An aspartate sits in a loop beside a helical stretch of the target, the beta subunit of an aromatic-ring-hydroxylating dioxygenase from Pseudomonadota. The binder is an antibody Fv. All structures and binding effects described here are computed predictions, not measurements.

Target sequence: MQMIDQDLHSLLLHHAVDRFNAAYAATLDDRRFNEWPECFVEDARYKVQARENFDRGLPLALLALESQGMLRDRIYGTSQTIYHGPYYTRHVVSPARITHAGEGTADDPIRAEANYAVFRTKPGSVSEVYQVGRYIDAFVNTDNGLKLQSRTCVYDSEMVLNSLIYPV

Starting design: VH: QITLKESGPTLVKPTQTLTLTCTFSGFTLYFLKILDSWIRQPPGKALEWLASISQKDREIYNPSLKSRLTVTKDTSKNQVVLTMTNMDPVDTATYYCARAILNMLLYWGQGTLVTVSS VL: DIQMTQSPSSLSTSVGDRVTITCRASQDIRDYVAWYQQKPGKAPKLLIYDASKLLSGVASRFSGSGSGTDFTFTISSLQPEDVATYFCQQTYTDVFTFGQGTKLEIK

Predicted starting complex, target first:
Amino acid sequence: MQMIDQDLHSLLLHHAVDRFNAAYAATLDDRRFNEWPECFVEDARYKVQARENFDRGLPLALLALESQGMLRDRIYGTSQTIYHGPYYTRHVVSPARITHAGEGTADDPIRAEANYAVFRTKPGSVSEVYQVGRYIDAFVNTDNGLKLQSRTCVYDSEMVLNSLIYPV
Amino acid sequence: QITLKESGPTLVKPTQTLTLTCTFSGFTLYFLKILDSWIRQPPGKALEWLASISQKDREIYNPSLKSRLTVTKDTSKNQVVLTMTNMDPVDTATYYCARAILNMLLYWGQGTLVTVSS
Amino acid sequence: DIQMTQSPSSLSTSVGDRVTITCRASQDIRDYVAWYQQKPGKAPKLLIYDASKLLSGVASRFSGSGSGTDFTFTISSLQPEDVATYFCQQTYTDVFTFGQGTKLEIK
């Protein structure tokens, strides 16, 4: 057995991002919405944007949140509106690709991408696709592990199913 | 390629202060959570974590020993230093420095036996 | 603190035998467990992380399993070079805690 330290560290970095994505998905799918803002640093950005606008460099987004406080405000409203009918979500997230192994600081974040599919199932109905796209992420190291400096969810459909009630 | 080496006294008298230095050699990429840690092991007994210091200089101490411990870092020398006050014969142990990555202790020094006796 | 209770404290068995060592955490720690091998006079060596993942270069006869509070470390067929003390560690918090260790000997 031998693994040079750089190969081992690269393997562990992919593992850390994949573990983060799994925990993120579980947080949302298990309806632990109060924990969602904790996945982000205080001045983080979260954006859900159509692929066409993203590819063209346009600022238009379905949703843009520019601080942890805005994330908390969004989730507070969501968690108080349980009368919207219960439905299940299920994230399926691909293995991450590290696009830049930065130092994990605010000025040199770790950059990664992953594909996502979120499915929605209403009681009595078949499962349907809620949103499909890719995450484009910047991560920073914190004493509590990796956290998002930004997550841009670039979704592939020009048509948006219903209101975006829950985060993706 | 990353190596760690403990240095400091091997014999200490009761009530004295122990100071141990861990020197890191080799290349390290800091894109992972790192806790540079001190762990001791009395002869024939279990490992006991003492203290850690993060890449952002956050100090973390074993609560049962916190009043006796100080951990510091000198980044220019690639060194982490442990100070433990009021040594007693029960503190006789092998003292290890180790680098935890994602809280897993991947890299260990060879350890130094510190004997506390008069 | 999260306590790790490890059993047995010692084990004597024959070459080729299956060895099983267990750790129990005082609270749910998901799969955040590491297992170490320590030979006499040497520092511990990480074998397994996340309860079941072998570090690259570790022999395939070593394995781990479990989640939540109960975790198992197994050597499928004991070899003479496996004589060592084995420790579990929870990796869930920054306050590191270890099992008391299992000293493994060959009859």

Binder residues are labelled heavy or light, and numbering is sequential along each chain. Each candidate is built on the running best, initially the starting design, and compared with it.

## Candidate 1

Is heavy I101V, in CDR-H3, together with light S56R, in CDR-L2, an upgrade?

Result: No, a predicted downgrade. One substitution trims a hydrophobic side chain and the other adds a long, positive one. Neither this candidate nor the starting design can be placed reliably on the target, so contacts offer no explanation.

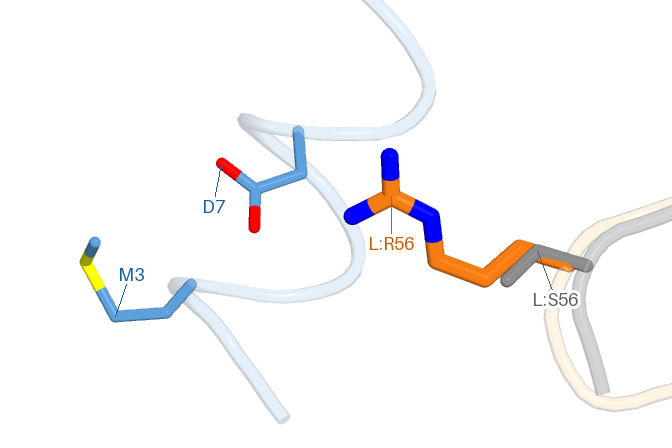
Light S56R near target M3 and D7, with the old side chain gray, the new one orange and target residues blue. Only one of the repeated predictions is pictured each time, with dashes for its possible hydrogen bonds; the discussion ignores those that don't recur across predictions.

## Candidate 2

What does heavy Y107S, in CDR-H3, do to complex formation?

Result: Complex formation is predicted to be disfavoured. Serine keeps a hydroxyl but gives up the ring and its reach. That may matter, although the binding geometry is uncertain both before and after.

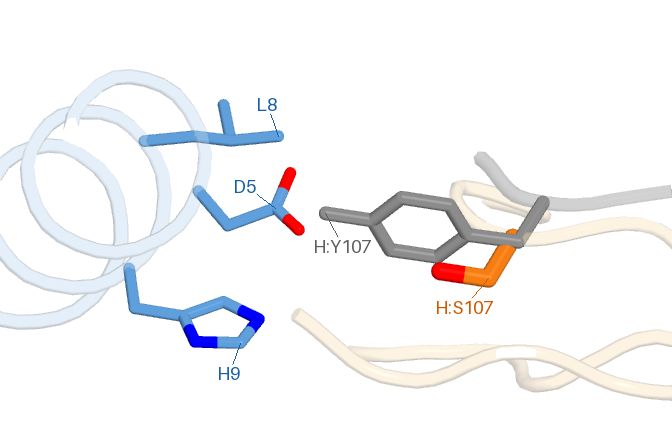
Heavy Y107S with target D5, L8 and H9.

## Candidate 3

How does binding shift, if at all, with heavy L102V in CDR-H3?

Result: Predicted binding shifts downward. Valine is shorter than leucine and branches closer to the backbone, but without a dependable model of the complex, the loss cannot be traced to a contact.

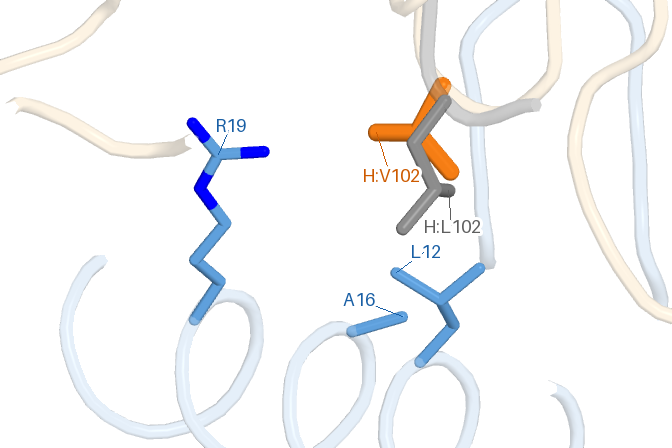
Heavy L102V with target L12, A16 and R19.

## Candidate 4

Is heavy Y107H an upgrade?

Result: No, it is modelled as a downgrade, and the placement remains unresolved. Both histidine and serine fall short of tyrosine, suggesting that neither a smaller ring nor a hydroxyl alone replaces it. The starting design remains the running best.

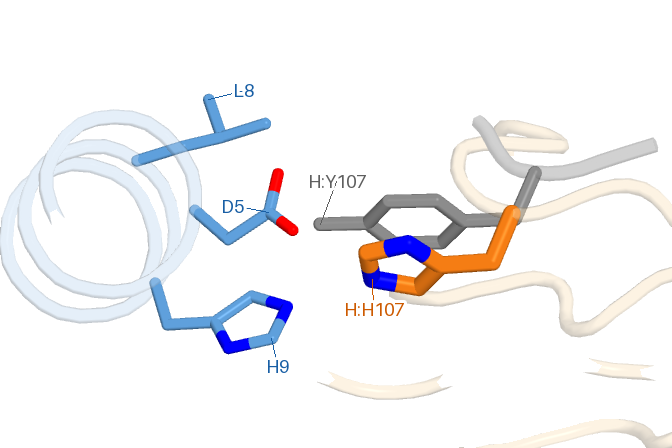
Heavy Y107H with target D5, L8 and H9.

## Candidate 5

How does heavy K56F, in CDR-H2, affect complex formation?

Result: Complex formation is predicted to be strongly favoured. The antibody now takes a well-defined position, with heavy F56 lying against target loop residues N141, T142 and D143. Even a polar loop offers backbone and carbon surface, which a flat ring plausibly covers better than a flexible, charged lysine. This candidate becomes the running best.

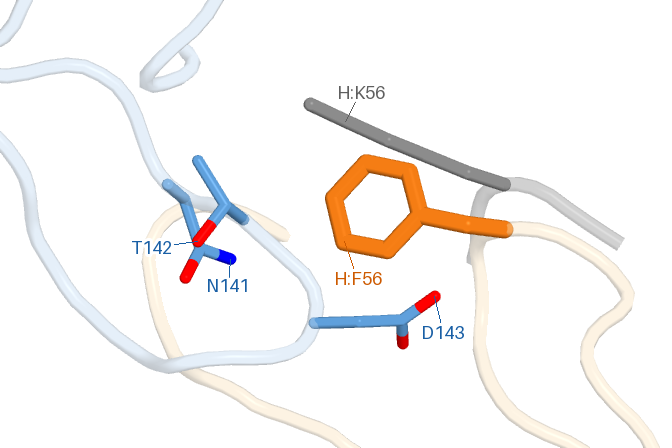
Heavy K56F with target N141, T142 and D143.

## Candidate 6

Does binding shift with heavy F56M plus light D50L, in CDR-L2?

Result: Computed binding shifts far downward. Methionine replaces the ring that rests on the target loop, while leucine removes a carboxylate that hydrogen-bonds to target H15 and forms a salt bridge with target R19. The complex is no longer reliably modelled, and either substitution, or both, could be responsible.

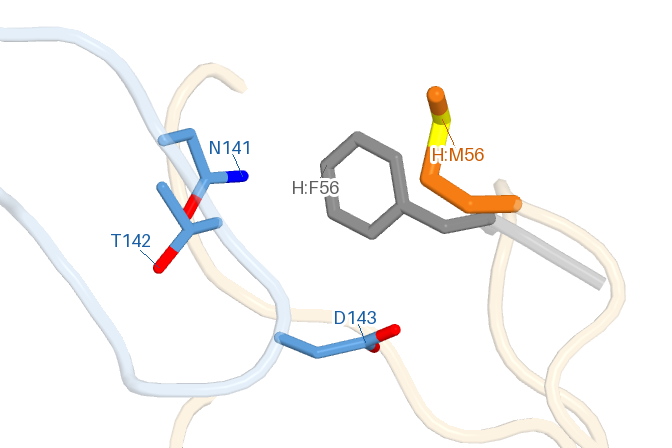
Heavy F56M, laid onto the earlier design's pose, with target N141, T142 and D143.

## Candidate 7

Is heavy F56N an upgrade?

Result: No, a large predicted downgrade. With a small polar amide replacing the ring beside target N141, T142 and D143, the antibody's position becomes uncertain again. Hydrogen-bonding potential apparently does not make up for lost packing surface.

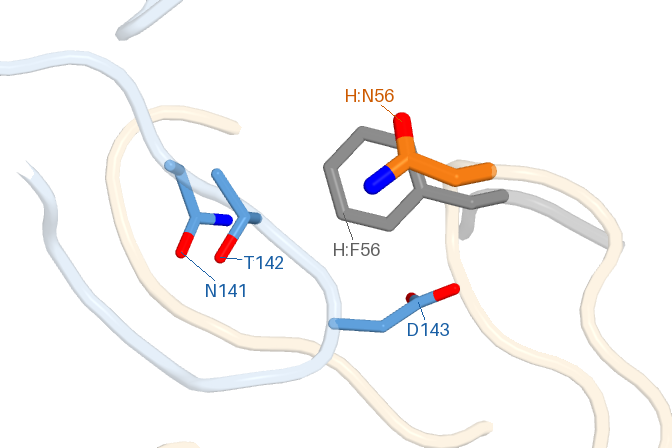
Heavy F56N with target N141, T142 and D143.

## Candidate 8

What is your prediction for complex formation with heavy F56T?

Result: It is predicted to be strongly disfavoured. Threonine also fails to preserve a clear fit against the target loop. Lysine, asparagine and threonine all trail phenylalanine by a wide margin, which points to a need for a broad, nonpolar face. Heavy F56 stays.

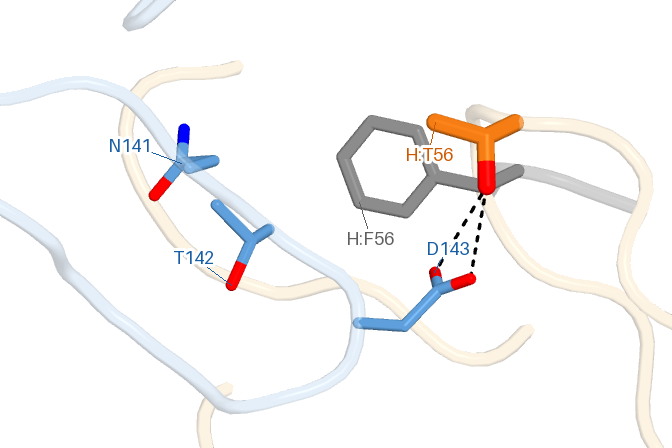
Heavy F56T with target N141, T142 and D143.

## Candidate 9

Which way, if either, does heavy S54H in CDR-H2 move binding?

Result: Expected binding drops sharply. Serine hydrogen-bonds to target D143, whereas histidine only grazes target T142 and D143. Heavy F56 also loses those residues and meets target T105, and light D31 loses its salt bridge to target R19. The bulkier side chain probably disturbs a close fit.

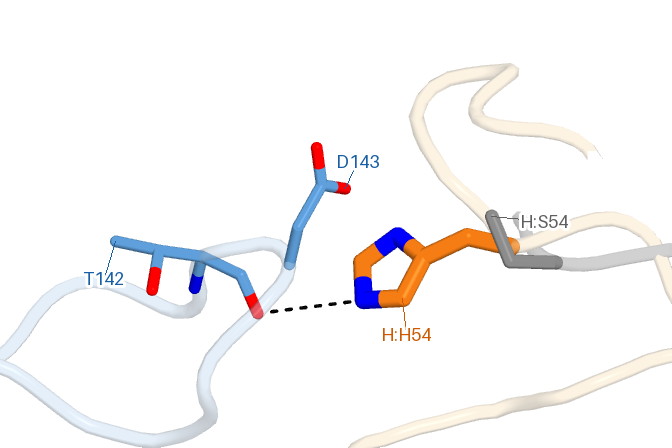
Heavy S54H with target T142 and D143.

## Candidate 10

Is light D94L, in CDR-L3, an upgrade?

Result: No, a computed downgrade. The aspartate only brushes target D143, and leucine finds no lasting contact. Heavy K33 gains a hydrogen bond to the target D143 backbone, but heavy Y30 loses its backbone bond to target N141, and heavy L32 leaves target H9. The cost may therefore be indirect.

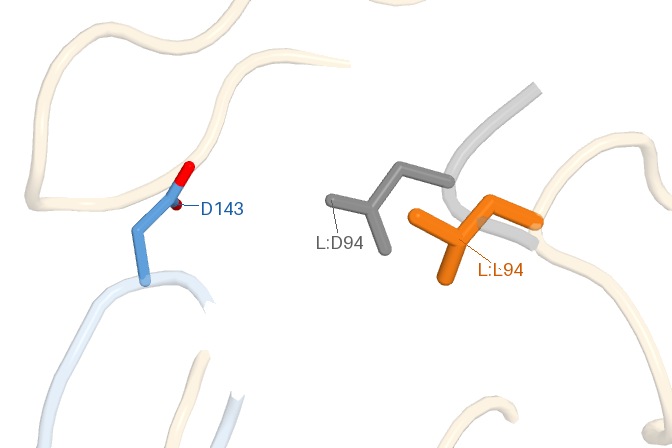
Light D94L with target D143.

## Candidate 11

What does heavy F27M, in CDR-H1, do to complex formation?

Result: It is predicted to leave complex formation about the same. Phenylalanine has no persistent target contact, while methionine reaches target Q2. That contact, near the chain's end, seems to add little, and the substitution is not kept.

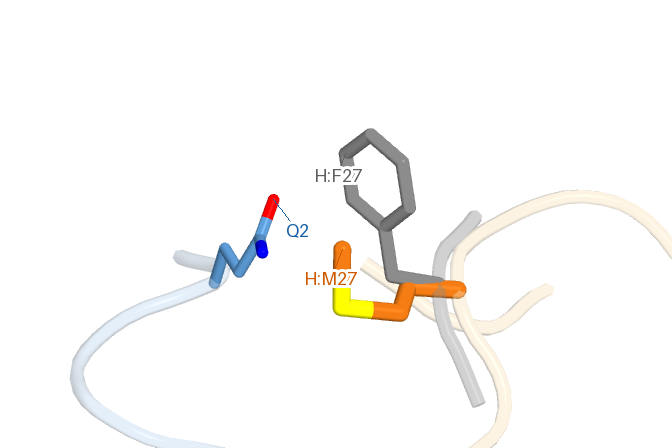
Heavy F27M with target Q2.

## Candidate 12

How does binding shift, if at all, with light D31Q in CDR-L1?

Result: Predicted binding hardly shifts. The salt bridge to target R19 disappears, and glutamine makes no stable contact in its place. Light D50 also pairs with that arginine in the running best, perhaps making this bridge dispensable. Light D31 is retained.

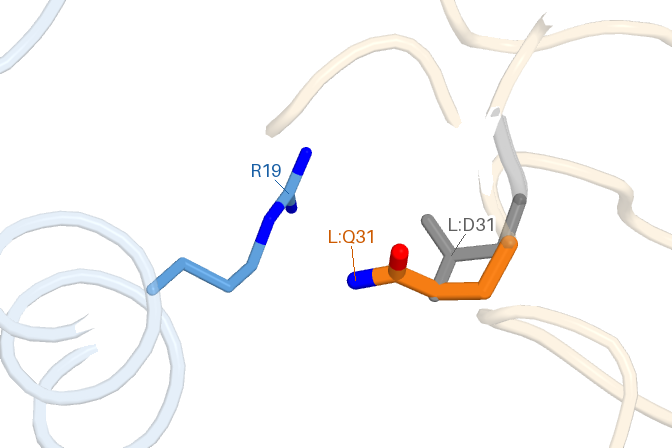
Light D31Q with target R19.

## Candidate 13

Is heavy K33Y, in CDR-H1, an upgrade?

Result: No, a predicted downgrade. Lysine only skims target N141 and D143, whereas tyrosine presses against target T142 and D143 and hydrogen-bonds to the latter. However, heavy R58 loses its salt bridge to target D143. Heavy Y30 and L32 also lose backbone hydrogen bonds to target N141, although heavy F31 gains one. The disruption appears to outweigh the local gain.

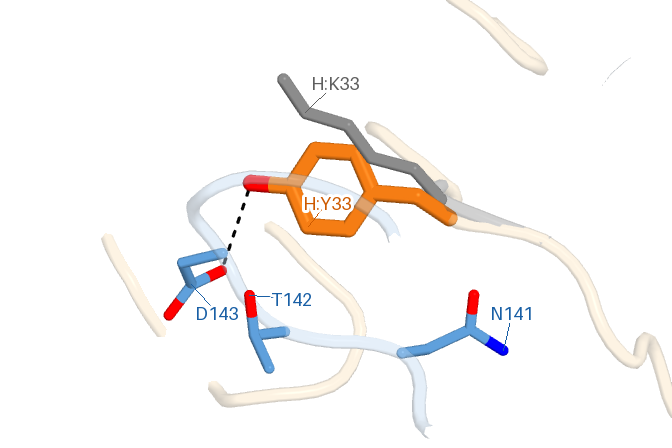
Heavy K33Y with target N141, T142 and D143.

## Candidate 14

How do heavy F31P, in CDR-H1, and light K53Y, in CDR-L2, together affect complex formation?

Result: Complex formation is predicted to be favoured. Proline keeps phenylalanine's contacts with target L13, E103 and I110 but not H9, and tyrosine, like lysine, rests on target H15. Heavy Y30 now lies against target H9 and hydrogen-bonds to its backbone, giving up its own backbone bond to target N141. Heavy L32 leaves target H9, and heavy I2 meets target D5.

Proline may stiffen its loop, and tyrosine may suit the histidine ring, but neither effect is isolated. Both substitutions enter the running best.

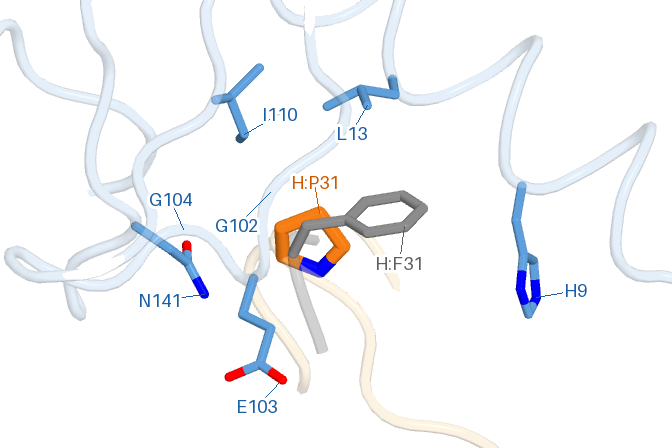
Heavy F31P with target residues including H9, L13, E103 and I110.

## Candidate 15

Does binding shift with heavy L102Y plus the framework substitution light Y49I?

Result: Modelled binding shifts far downward. Heavy L102 has only glancing contact with target L12 and A16, while its replacement sits against A16 and hydrogen-bonds to target N141. Light Y49 covers target L12 and H15, but isoleucine scarcely reaches L12.

Heavy CDR-H1 also rearranges, gaining contacts at target Q6, H9 and S10 while losing the bond to the H9 backbone and its contact with A16. Crowding, lost aromatic packing or both could explain the drop. Neither substitution is kept.

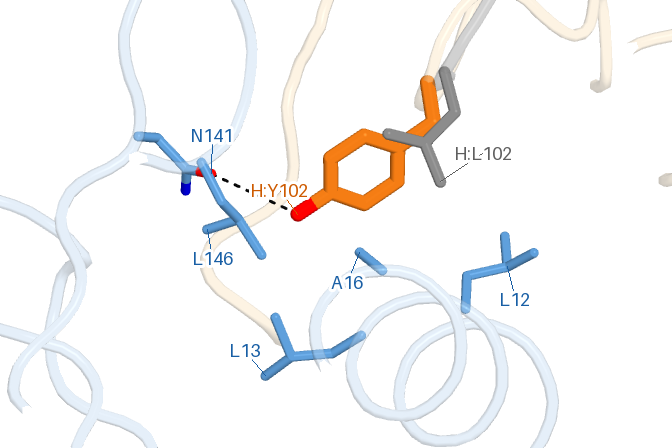
Heavy L102Y with target L12, L13, A16, N141 and L146.

## Candidate 16

Is heavy Y30V, in CDR-H1, an upgrade?

Result: Yes, a predicted upgrade. Valine stays against target H9 but lacks tyrosine's hydrogen bond to its backbone. Packing is also lost between heavy I2 and target D5, and between heavy L32 and target A16. The contacts do not explain the gain. This candidate becomes the running best.

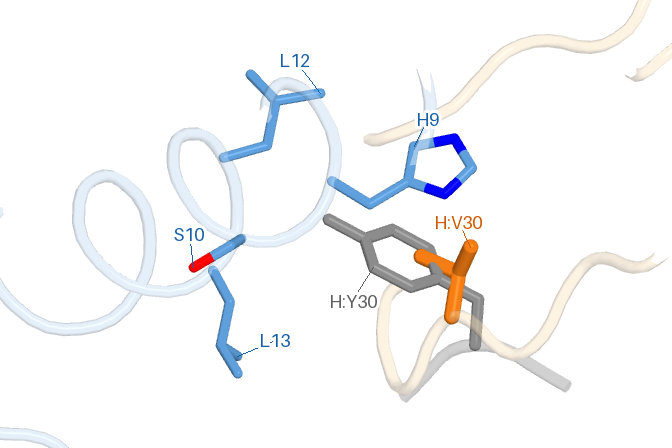
Heavy Y30V with target H9, S10, L12 and L13.

## The overall best

Candidate 16 carries heavy Y30V, F31P and K56F with light K53Y. Its interface is confidently modelled, and its predicted binding is far better than that of the starting design.

Final sequence: VH: QITLKESGPTLVKPTQTLTLTCTFSGFTLVPLKILDSWIRQPPGKALEWLASISQFDREIYNPSLKSRLTVTKDTSKNQVVLTMTNMDPVDTATYYCARAILNMLLYWGQGTLVTVSS VL: DIQMTQSPSSLSTSVGDRVTITCRASQDIRDYVAWYQQKPGKAPKLLIYDASYLLSGVASRFSGSGSGTDFTFTISSLQPEDVATYFCQQTYTDVFTFGQGTKLEIK

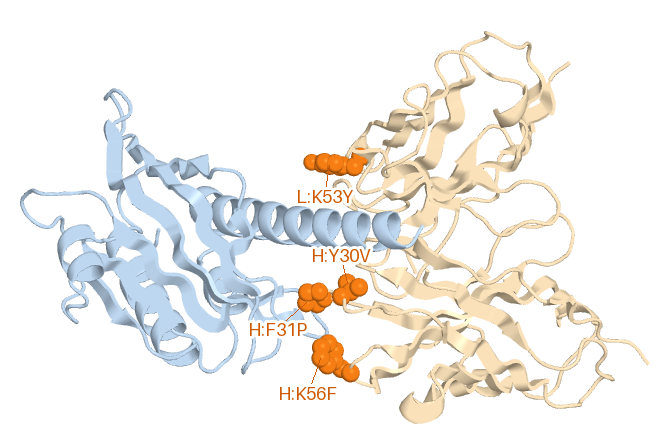
The whole final complex, with the target pale blue, the binder pale orange and side chains that differ from the start as orange spheres.

## What this target wants

At the target loop from N141 to D143, the predictions favour phenylalanine at heavy 56, the clearest single gain. They also favour a small hydrogen-bonding serine at heavy 54. Heavy R58 supplies a positive partner for target D143, while the backbones of heavy L32 and K33 bond to target N141.

Along the helical surface, the favoured design uses hydrophobic and aromatic side chains. Heavy V30 and I101 meet target H9, heavy L102 meets target A16, and heavy Y107 hydrogen-bonds to target D5 and H9. Light Y49 covers target L12 and H15, and acidic light D50 pairs with target R19. Heavy P31 and light Y53 are supported only as a pair.

The predictions argue against lysine or small polar residues at heavy 56, bulky rings at heavy 33 and 54, and smaller side chains at heavy 102 and 107. They favour preserving the network around target N141 and D143 over adding contacts that disturb it.